# Editing a minibinder against an Aliivibrio CI repressor domain protein

The target was a bacteriophage CI repressor C-terminal domain-containing protein from Aliivibrio.

Target sequence: MLLSWSRCRRGLKTVTKSKYSLGIGEAFPESEESQVANATSIGSFRLRSGTLEETNSFVLDKSISEELETENLILVKEDTQRLLVDKESTHATSGKYLIDMDGSFSINELQRLPGKKLAISFNGSTINVEEDDIKVVGRVAMVMGKE

Starting binder: SEIEDALRAFYSNLIRDPSRTRFHAERVEGPEGPVYRTYAERAVRRGGRPRYRRTFLVQMDEEEFEEILEEYRRASQ

This is the structural model for those sequences.
Amino acid sequence: MLLSWSRCRRGLKTVTKSKYSLGIGEAFPESEESQVANATSIGSFRLRSGTLEETNSFVLDKSISEELETENLILVKEDTQRLLVDKESTHATSGKYLIDMDGSFSINELQRLPGKKLAISFNGSTINVEEDDIKVVGRVAMVMGKE
Amino acid sequence: SEIEDALRAFYSNLIRDPSRTRFHAERVEGPEGPVYRTYAERAVRRGGRPRYRRTFLVQMDEEEFEEILEEYRRASQ
């Protein structure tokens, strides 16, 4: 198996230093058939000034979706970054999310607060909102490219 | 190569040990024009001979691949 990274066994789990790091094993068979045939096409969008514009799809090796434990990924392009967004993760807790605020999309760090509230970070400032005031589209599960 | 260095930067969060990983791009003619397939490669020591294992990562169209190279060039000054 291409992505049989083990972090942990029962009880005590070893977390990798980077939550976005996929360790491609140090080896696998020389006659590997990890061709494009084991890949999946995902929708791709460019985020610009609060707007998502659909662009040509990307093709990812299925092991990437398997490692991220989701079958519903989209790629979002923002500046020099290409972000894989997991649309199955829509209940925000802590992390970076693609959100929709009254039709304006953005990618922000969120932190769940008591009372069904979310803290949203904007350029170092934080705004608290009611959970129902925004729509969480998905969690950023992986980032490619430079910040 | 410049391509390898650009891919190493692009995939630095995806690959656990990018400094010890080789990267490769392959231009392939697709049904809607050329596409670029990108791979990670690592040396393997089996049978006393070094071998390289190649793992597909992402396929993108030519425009996207050129953007990644251009962004790397600008970041590298």
């Amino acid at each position: 198996m291409l992505l049989s990274w083990s972090r942990c066994r029962r009880g005590l789990k070893t977390v990798t230093k980077s939550k976005y790091s996929l360790g491609i094993g140090e080896a696998f068979p020389e006659s590997e058939e990890s061709q494009v045939a084991n890949a999946t096409s995902i929708g791709s969008f460019r985020l610009r000034s609060g707007t998502l514009e659909e662009t040509n799809s990307f093709v990812l090796d299925k092991s990437i979706s398997e490692e991220l434990e989701t079958e519903n990924l989209i790629l979002v392009k923002e500046d020099t970054q290409r972000l894989l967004v997991d649309k199955e993760s829509t209940h925000a807790t802590s992390g970076k999310y693609l959100i929709d605020m009254d039709g304006s999309f953005s990618i922000n760090e969120l932190q769940r607060l008591p009372g069904k509230k979310l803290a949203i970070s904007f350029n170092g400032s934080t705004i608290n909102v009611e959970e129902d005031d925004i729509k969480v589209v998905g969690r950023v599960a992986m980032v490619m490219g430079k910040e | 190569s410049e391509i390898e260095d650009a891919l190493r930067a692009f995939y630095s969060n995806l690959i656990r040990d990018p400094s010890r990983t080789r990267f490769h791009a392959e231009r392939v003619e697709g049904p809607e024009g050329p596409v670029y397939r990108t791979y990670a490669e690592r040396a393997v020591r089996r049978g006393g001979r070094p071998r390289y294992r190649r793992t597909f990562l992402v396929q993108m169209d030519e425009e996207e691949f050129e953007e990644i190279l251009e962004e790397y060039r600008r970041a590298s000054q």

Structures and outcomes alike were computed rather than measured, with each edit's effect inferred from how a prediction model rated the interface.

## 1. A43R and R51Y

Binder Ala43 and Arg51, on neighbouring strands, had no lasting contact with the target. Replacing them was predicted to impair binding. Neither new side chain found a partner, and the binder moved, separating its Ala75 from target Lys146. The contacts offered little further explanation.

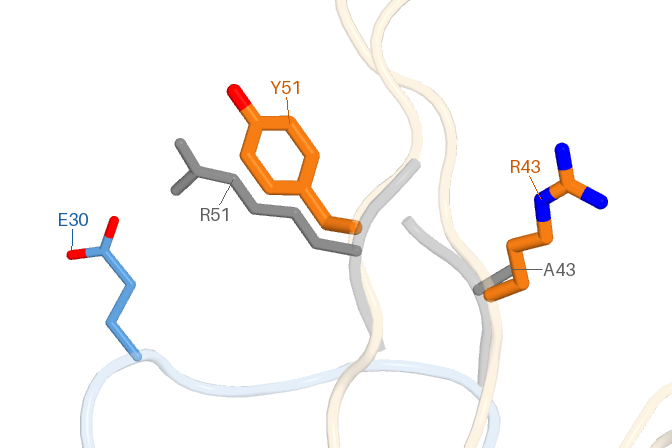
R51Y and A43R are shown with target Glu30, with old side chains gray, new ones orange and target residues blue. Each close-up shows one of several predicted models, with close polar atoms joined by dashes; only those that persist from model to model count as bonds in the text.

## 2. R51A, F56K and M60Y

All three edits fell in the binder's third strand. Arg51 was free of the target, Phe56 lay against target Ala39, Val59, Leu60 and Asp61, and Met60 met target Phe58. Predicted affinity fell sharply, and the complex could not be modelled reliably. Putting charged lysine into a largely nonpolar site was a plausible cause, though not an isolated one.

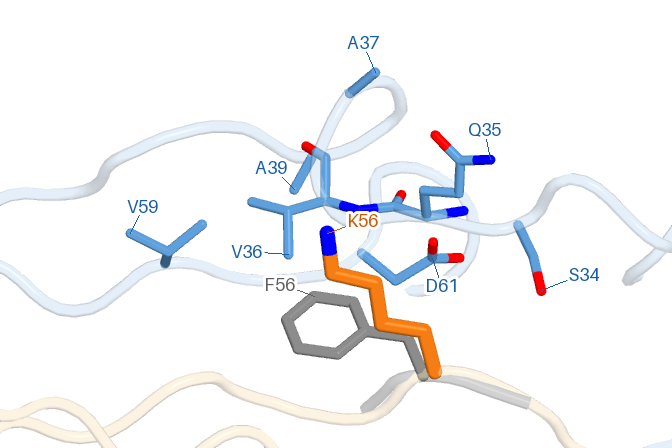
F56K is overlaid on the earlier design's pose near target Ala39, Val59 and Asp61.

## 3. L14I and R16A

Leu14, in the binder's first helix, touched target Leu22 and Met142, while loop residue Arg16 grazed target Trp5 and Ser21. The variant ranked worse. Ile14 met both Met142 and Met144 but left Leu22, and Ala16 made no lasting contact. Binder Asn13 also lost its hydrogen bond to the target's Val143 backbone. Isoleucine, which branches close to the backbone, may have suited the helix less well.

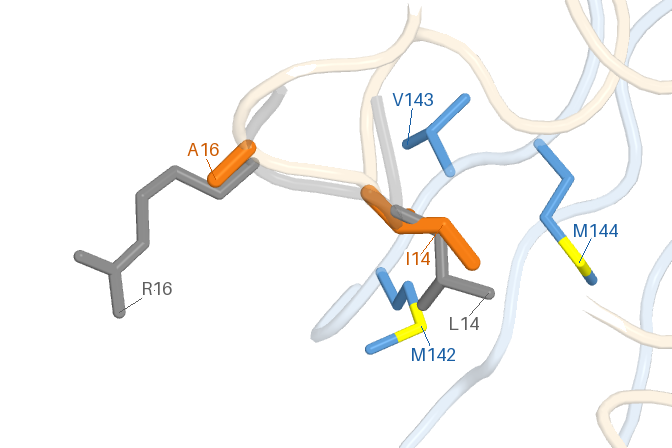
L14I and R16A appear with target Met142, Val143 and Met144, the old binder overlaid on the new pose.

## 4. N13M, I15L and R42M

Binder Asn13 hydrogen-bonded to the target's Val143 backbone. Ile15 brushed target Leu22 and Ile24, and Arg42 brushed Ile24 and Gly25. This variant was far inferior by the score and had no dependable placement. Methionine could not reproduce asparagine's hydrogen bond, but any of the edits might have contributed.

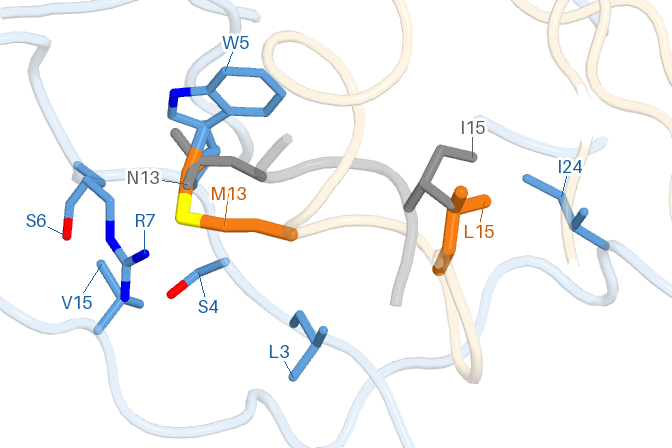
N13M and I15L are shown with target residues including Trp5, Val15 and Ile24.

## 5. I15M and R53V

Binder Ile15 lightly touched target Leu22 and Ile24, and Arg53, on the third strand, rested against target Phe28 and Glu30. Predicted affinity fell. Met15 held no contact, and Val53 only skimmed target Glu32. The repositioned binder gained contacts with target Tyr20 and Glu26, but its Met60 left target Phe58. Valine probably lacked the reach to cover Phe28.

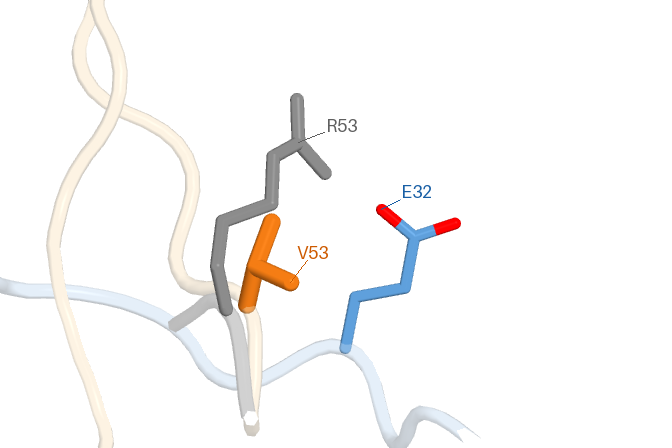
R53V appears with target Glu32, the old binder overlaid on the new pose.

## 6. R53K and F56L

These edits kept the charge of binder Arg53, beside target Phe28 and Glu30, and the nonpolar character of Phe56, beside target Ala39 and Val59 through Asp61. The variant ranked far worse, leaving the binding mode uncertain. Together with variant 2, this suggested that position 56 needed a broad aromatic face, although Phe56 was never changed alone.

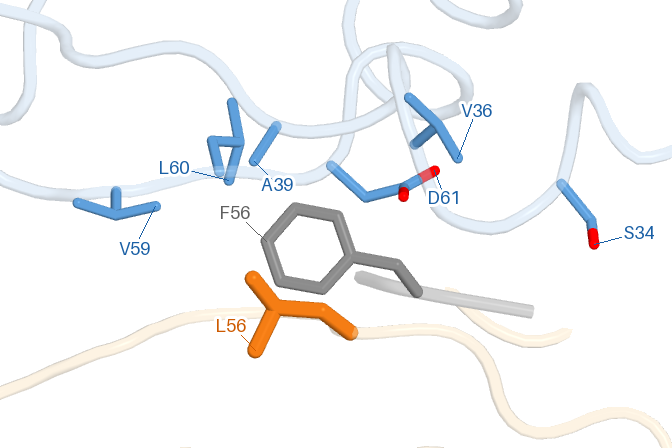
F56L is shown with target Ala39, Val59, Leu60 and Asp61.

## 7. R54F and E64K

Binder Arg54 just reached target Ser34. Glu64, in the second helix, touched target Phe58 and formed salt bridges with target Lys77 and Arg82. The pair was predicted to impair binding severely, and no trustworthy complex emerged. Lysine facing two positive side chains would probably have turned attraction into repulsion.

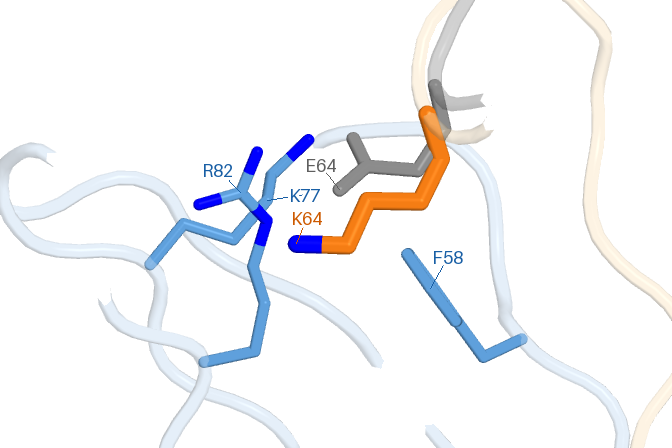
E64K is overlaid on the earlier design's pose beside target Phe58, Lys77 and Arg82.

## 8. N13L and V58F

Binder Asn13 bonded to the target's Val143 backbone, and Val58, on the third strand, sat against target Phe58 and Leu60. The result was inferior by the score. Leu13 touched Val143 without a hydrogen bond, while the new ring kept valine's partners and added target Ile64, Leu84 and Met144. More contact did not mean a better fit, perhaps because the bulky ring displaced the binder.

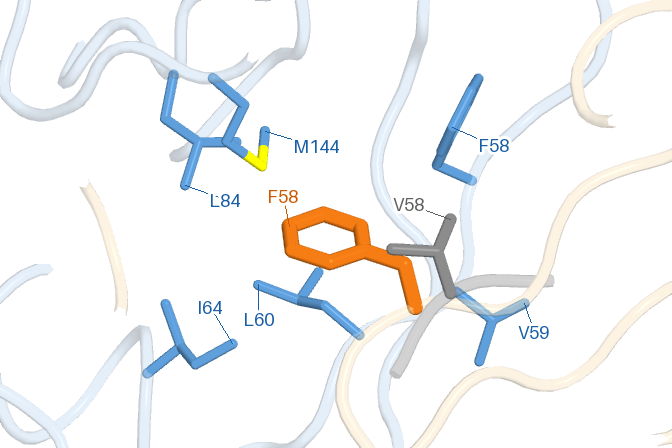
V58F is shown among target Phe58, Leu60, Ile64, Leu84 and Met144.

## 9. Q59I, E67Q and E71S

Binder Gln59 lay against target Val59 and paired with it backbone to backbone. In the second helix, Glu67 formed salt bridges with target Arg46 and Arg82, and Glu71 bridged to Arg82 and touched Thr80. Predicted affinity dropped steeply, with no reliable docking. Removing two negative charges from opposite a basic patch was a likely contributor.

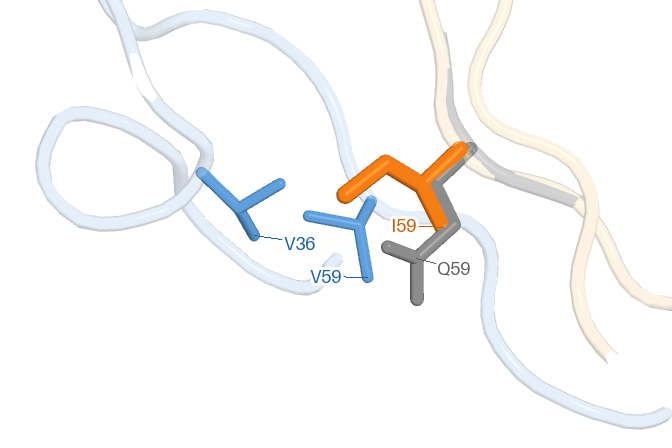
Q59I is overlaid on the earlier design's pose near target Val36 and Val59.

## 10. L14M, I15V and T55N

Binder Leu14 contacted target Leu22 and Met142. Ile15 grazed target Leu22 and Ile24, and Thr55, on the third strand, grazed Ser34. These edits were predicted to improve binding, and all three entered the running best.

Met14 reached target Ile64, Met142 and Met144, Asn55 settled against Ile24 and Phe28, and Val15 still brushed Ile24. Flexible methionine may have fitted the nonpolar patch better, though credit could not be divided. Binder Ala75 left target Lys146, and Asn13 lost its hydrogen bond, so neither contact seemed essential.

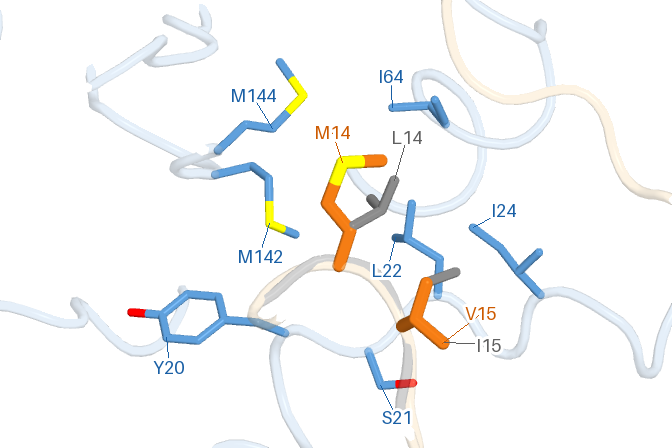
L14M and I15V are shown with target Leu22, Ile24, Ile64, Met142 and Met144.

## 11. N13E, R37Y and Q59R

In the running best, Asn13 skimmed target Tyr20, Met142, Val143 and Gly145. Arg37, on the second strand, touched target Val36, and Gln59 paired with target Val59. The variant ranked much worse and could not be placed with confidence. New charges beside mostly nonpolar surfaces may have been costly, but no single cause was evident.

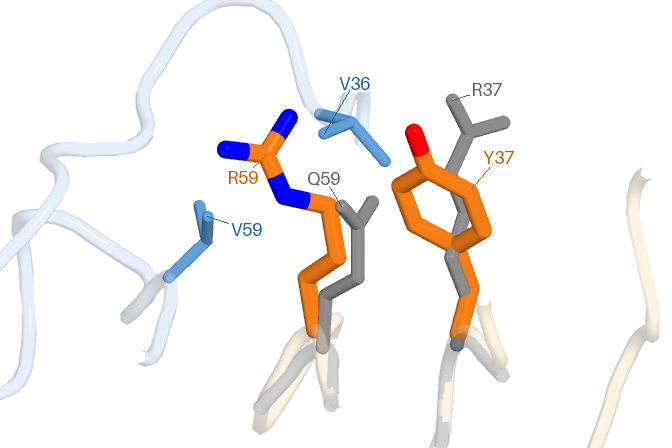
Q59R and R37Y are overlaid on the earlier design's pose near target Val36 and Val59.

## 12. E26N and E64D

Binder Glu26, on the first strand, had no lasting partner, while Glu64 touched target Phe58 and bridged to Lys77 and Arg82. Predicted affinity rose, and both edits were carried forward.

Asp64 kept Phe58 and Lys77 but lost the Arg82 bridge, and Asn26 brushed target Glu32. As the binder resettled, its Tyr39 met Glu32, and its Arg54 formed a salt bridge with Glu32 and a backbone hydrogen bond with target Gln35. Removing a negative charge near Glu32 may have helped, while aspartate preserved the charge at position 64.

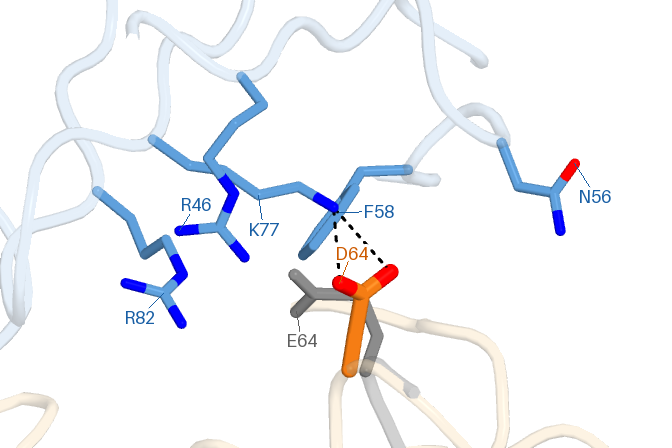
E64D is shown with target Arg46, Phe58, Lys77 and Arg82.

## 13. D17V and R53H

Binder Asp17, in a loop, made no lasting contact, and Arg53 by then only grazed target Pro29. The variant was markedly inferior by the score, with no credible arrangement of the complex. Such sparse contacts did not explain the loss.

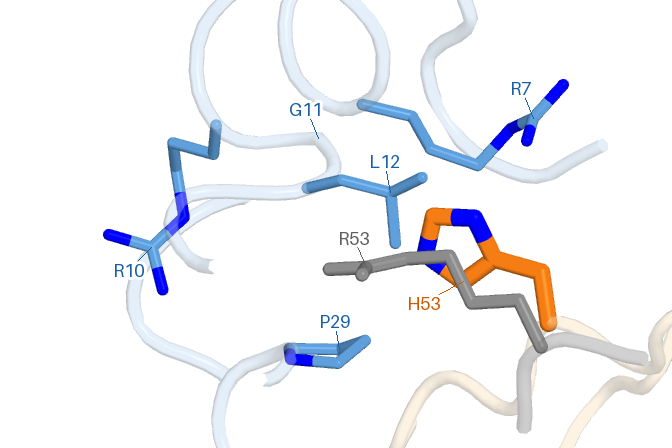
R53H is overlaid on the earlier design's pose near target Arg7, Arg10 and Pro29.

## 14. M14F and M60W

Binder Met14 lay against target Ile64, Met142 and Met144, and Met60 against target Phe58. With both made aromatic, the variant ranked better and became the running best.

Phe14 kept those partners and added target Tyr20, including a backbone hydrogen bond. Trp60 spanned target Phe58, Arg82 and Met144. Binder Ser12 and Arg16 gained backbone hydrogen bonds to target Lys19 and Tyr20 respectively, and Val15 met Leu22, although the Tyr39 and Arg54 contacts with target Glu32 disappeared. The rings probably covered the surface around Met144 more fully, but neither was tested alone.

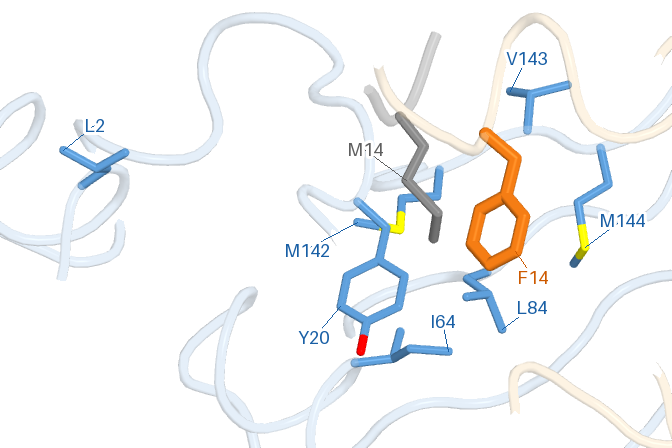
M14F is shown with target Tyr20, Ile64, Met142 and Met144.

## 15. L57V, V58Y and D64Q

Binder Leu57 touched target Tyr20 and paired with the Asp61 backbone, Val58 met target Phe58 and Leu60, and Asp64 now bridged to both Lys77 and Arg82. Predicted affinity fell heavily, and the model found no convincing complex. Crowding at position 58 would have fitted variant 8, and a need for negative charge at 64 would have fitted variants 7 and 12.

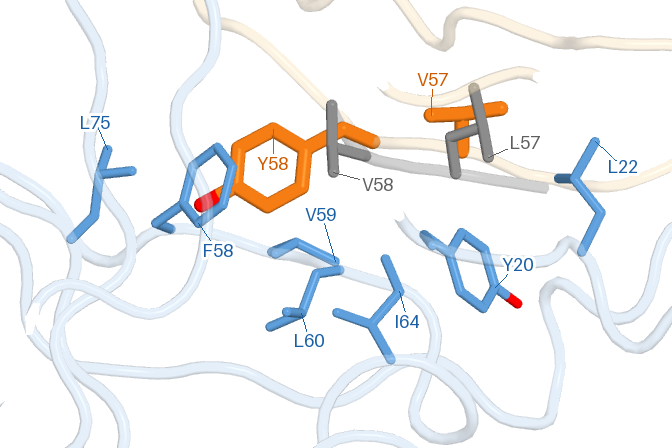
V58Y and L57V are overlaid on the earlier design's pose near target Tyr20, Phe58 and Leu60.

## 16. S12P, E32T and Q59M

Binder Ser12, in the first helix, made a backbone hydrogen bond with target Lys19. Loop residue Glu32 brushed target Asn56, and Gln59 paired with target Val59. The edits were predicted to impair binding greatly. Thr32 and Met59 kept their predecessors' contacts, but Pro12 lost Lys19, and binder Phe14 parted from target Tyr20 and Met144. Proline, lacking a backbone amide hydrogen, may have distorted this end of the helix.

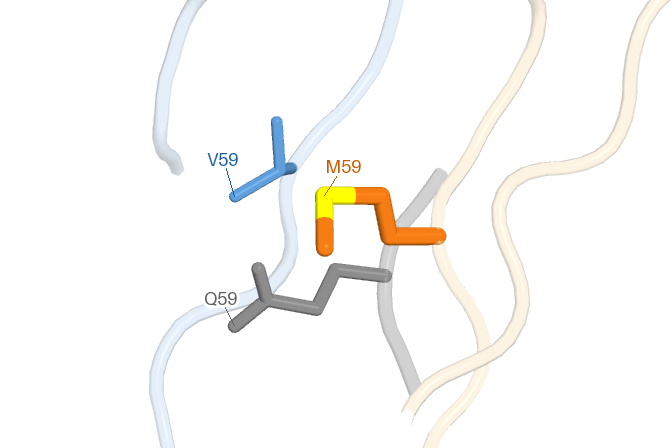
Q59M is shown with target Val59.

## The best design and what the target wants

Variant 14 was the best overall, ranking far better than the start, with a confidently predicted interface. It carried L14F, I15V, E26N, T55N, M60W and E64D.

Final binder: SEIEDALRAFYSNFVRDPSRTRFHANRVEGPEGPVYRTYAERAVRRGGRPRYRRNFLVQWDEEDFEEILEEYRRASQ

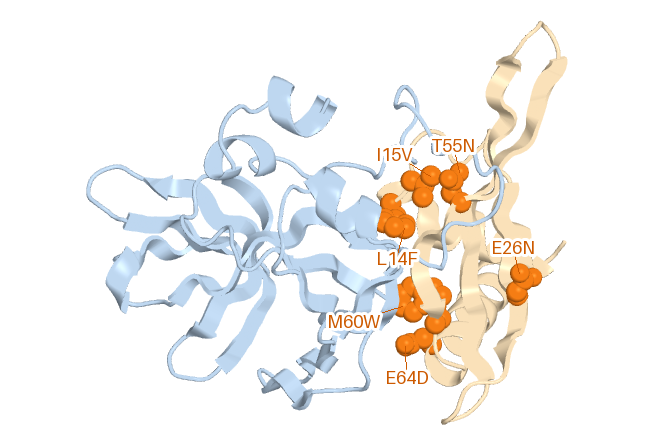
The whole final complex is shown with the target pale blue, the binder pale orange and side chains that differ from the start as orange spheres.

The predictions favored a binder strand paired through positions 57 and 59 with target Asp61 and Val59, carrying phenylalanine at 56 and compact valine at 58. They favored large nonpolar side chains around target Met144, with binder Phe14 and Trp60 joining Phe10 and Tyr11, and backbone bonds from binder positions 12, 14 and 16 to target Lys19 and Tyr20. Acidic residues at binder positions 64, 67 and 71 complemented target Arg46, Lys77, Arg82 and Lys146.

The predictions disfavored variants that removed those negative charges, lost the ring at 56, put a ring at 58 or introduced proline at 12. Every variant replacing binder Asn13, Arg53 or Gln59 also ranked worse. Because edits always came in groups, these preferences remained inferences about individual positions.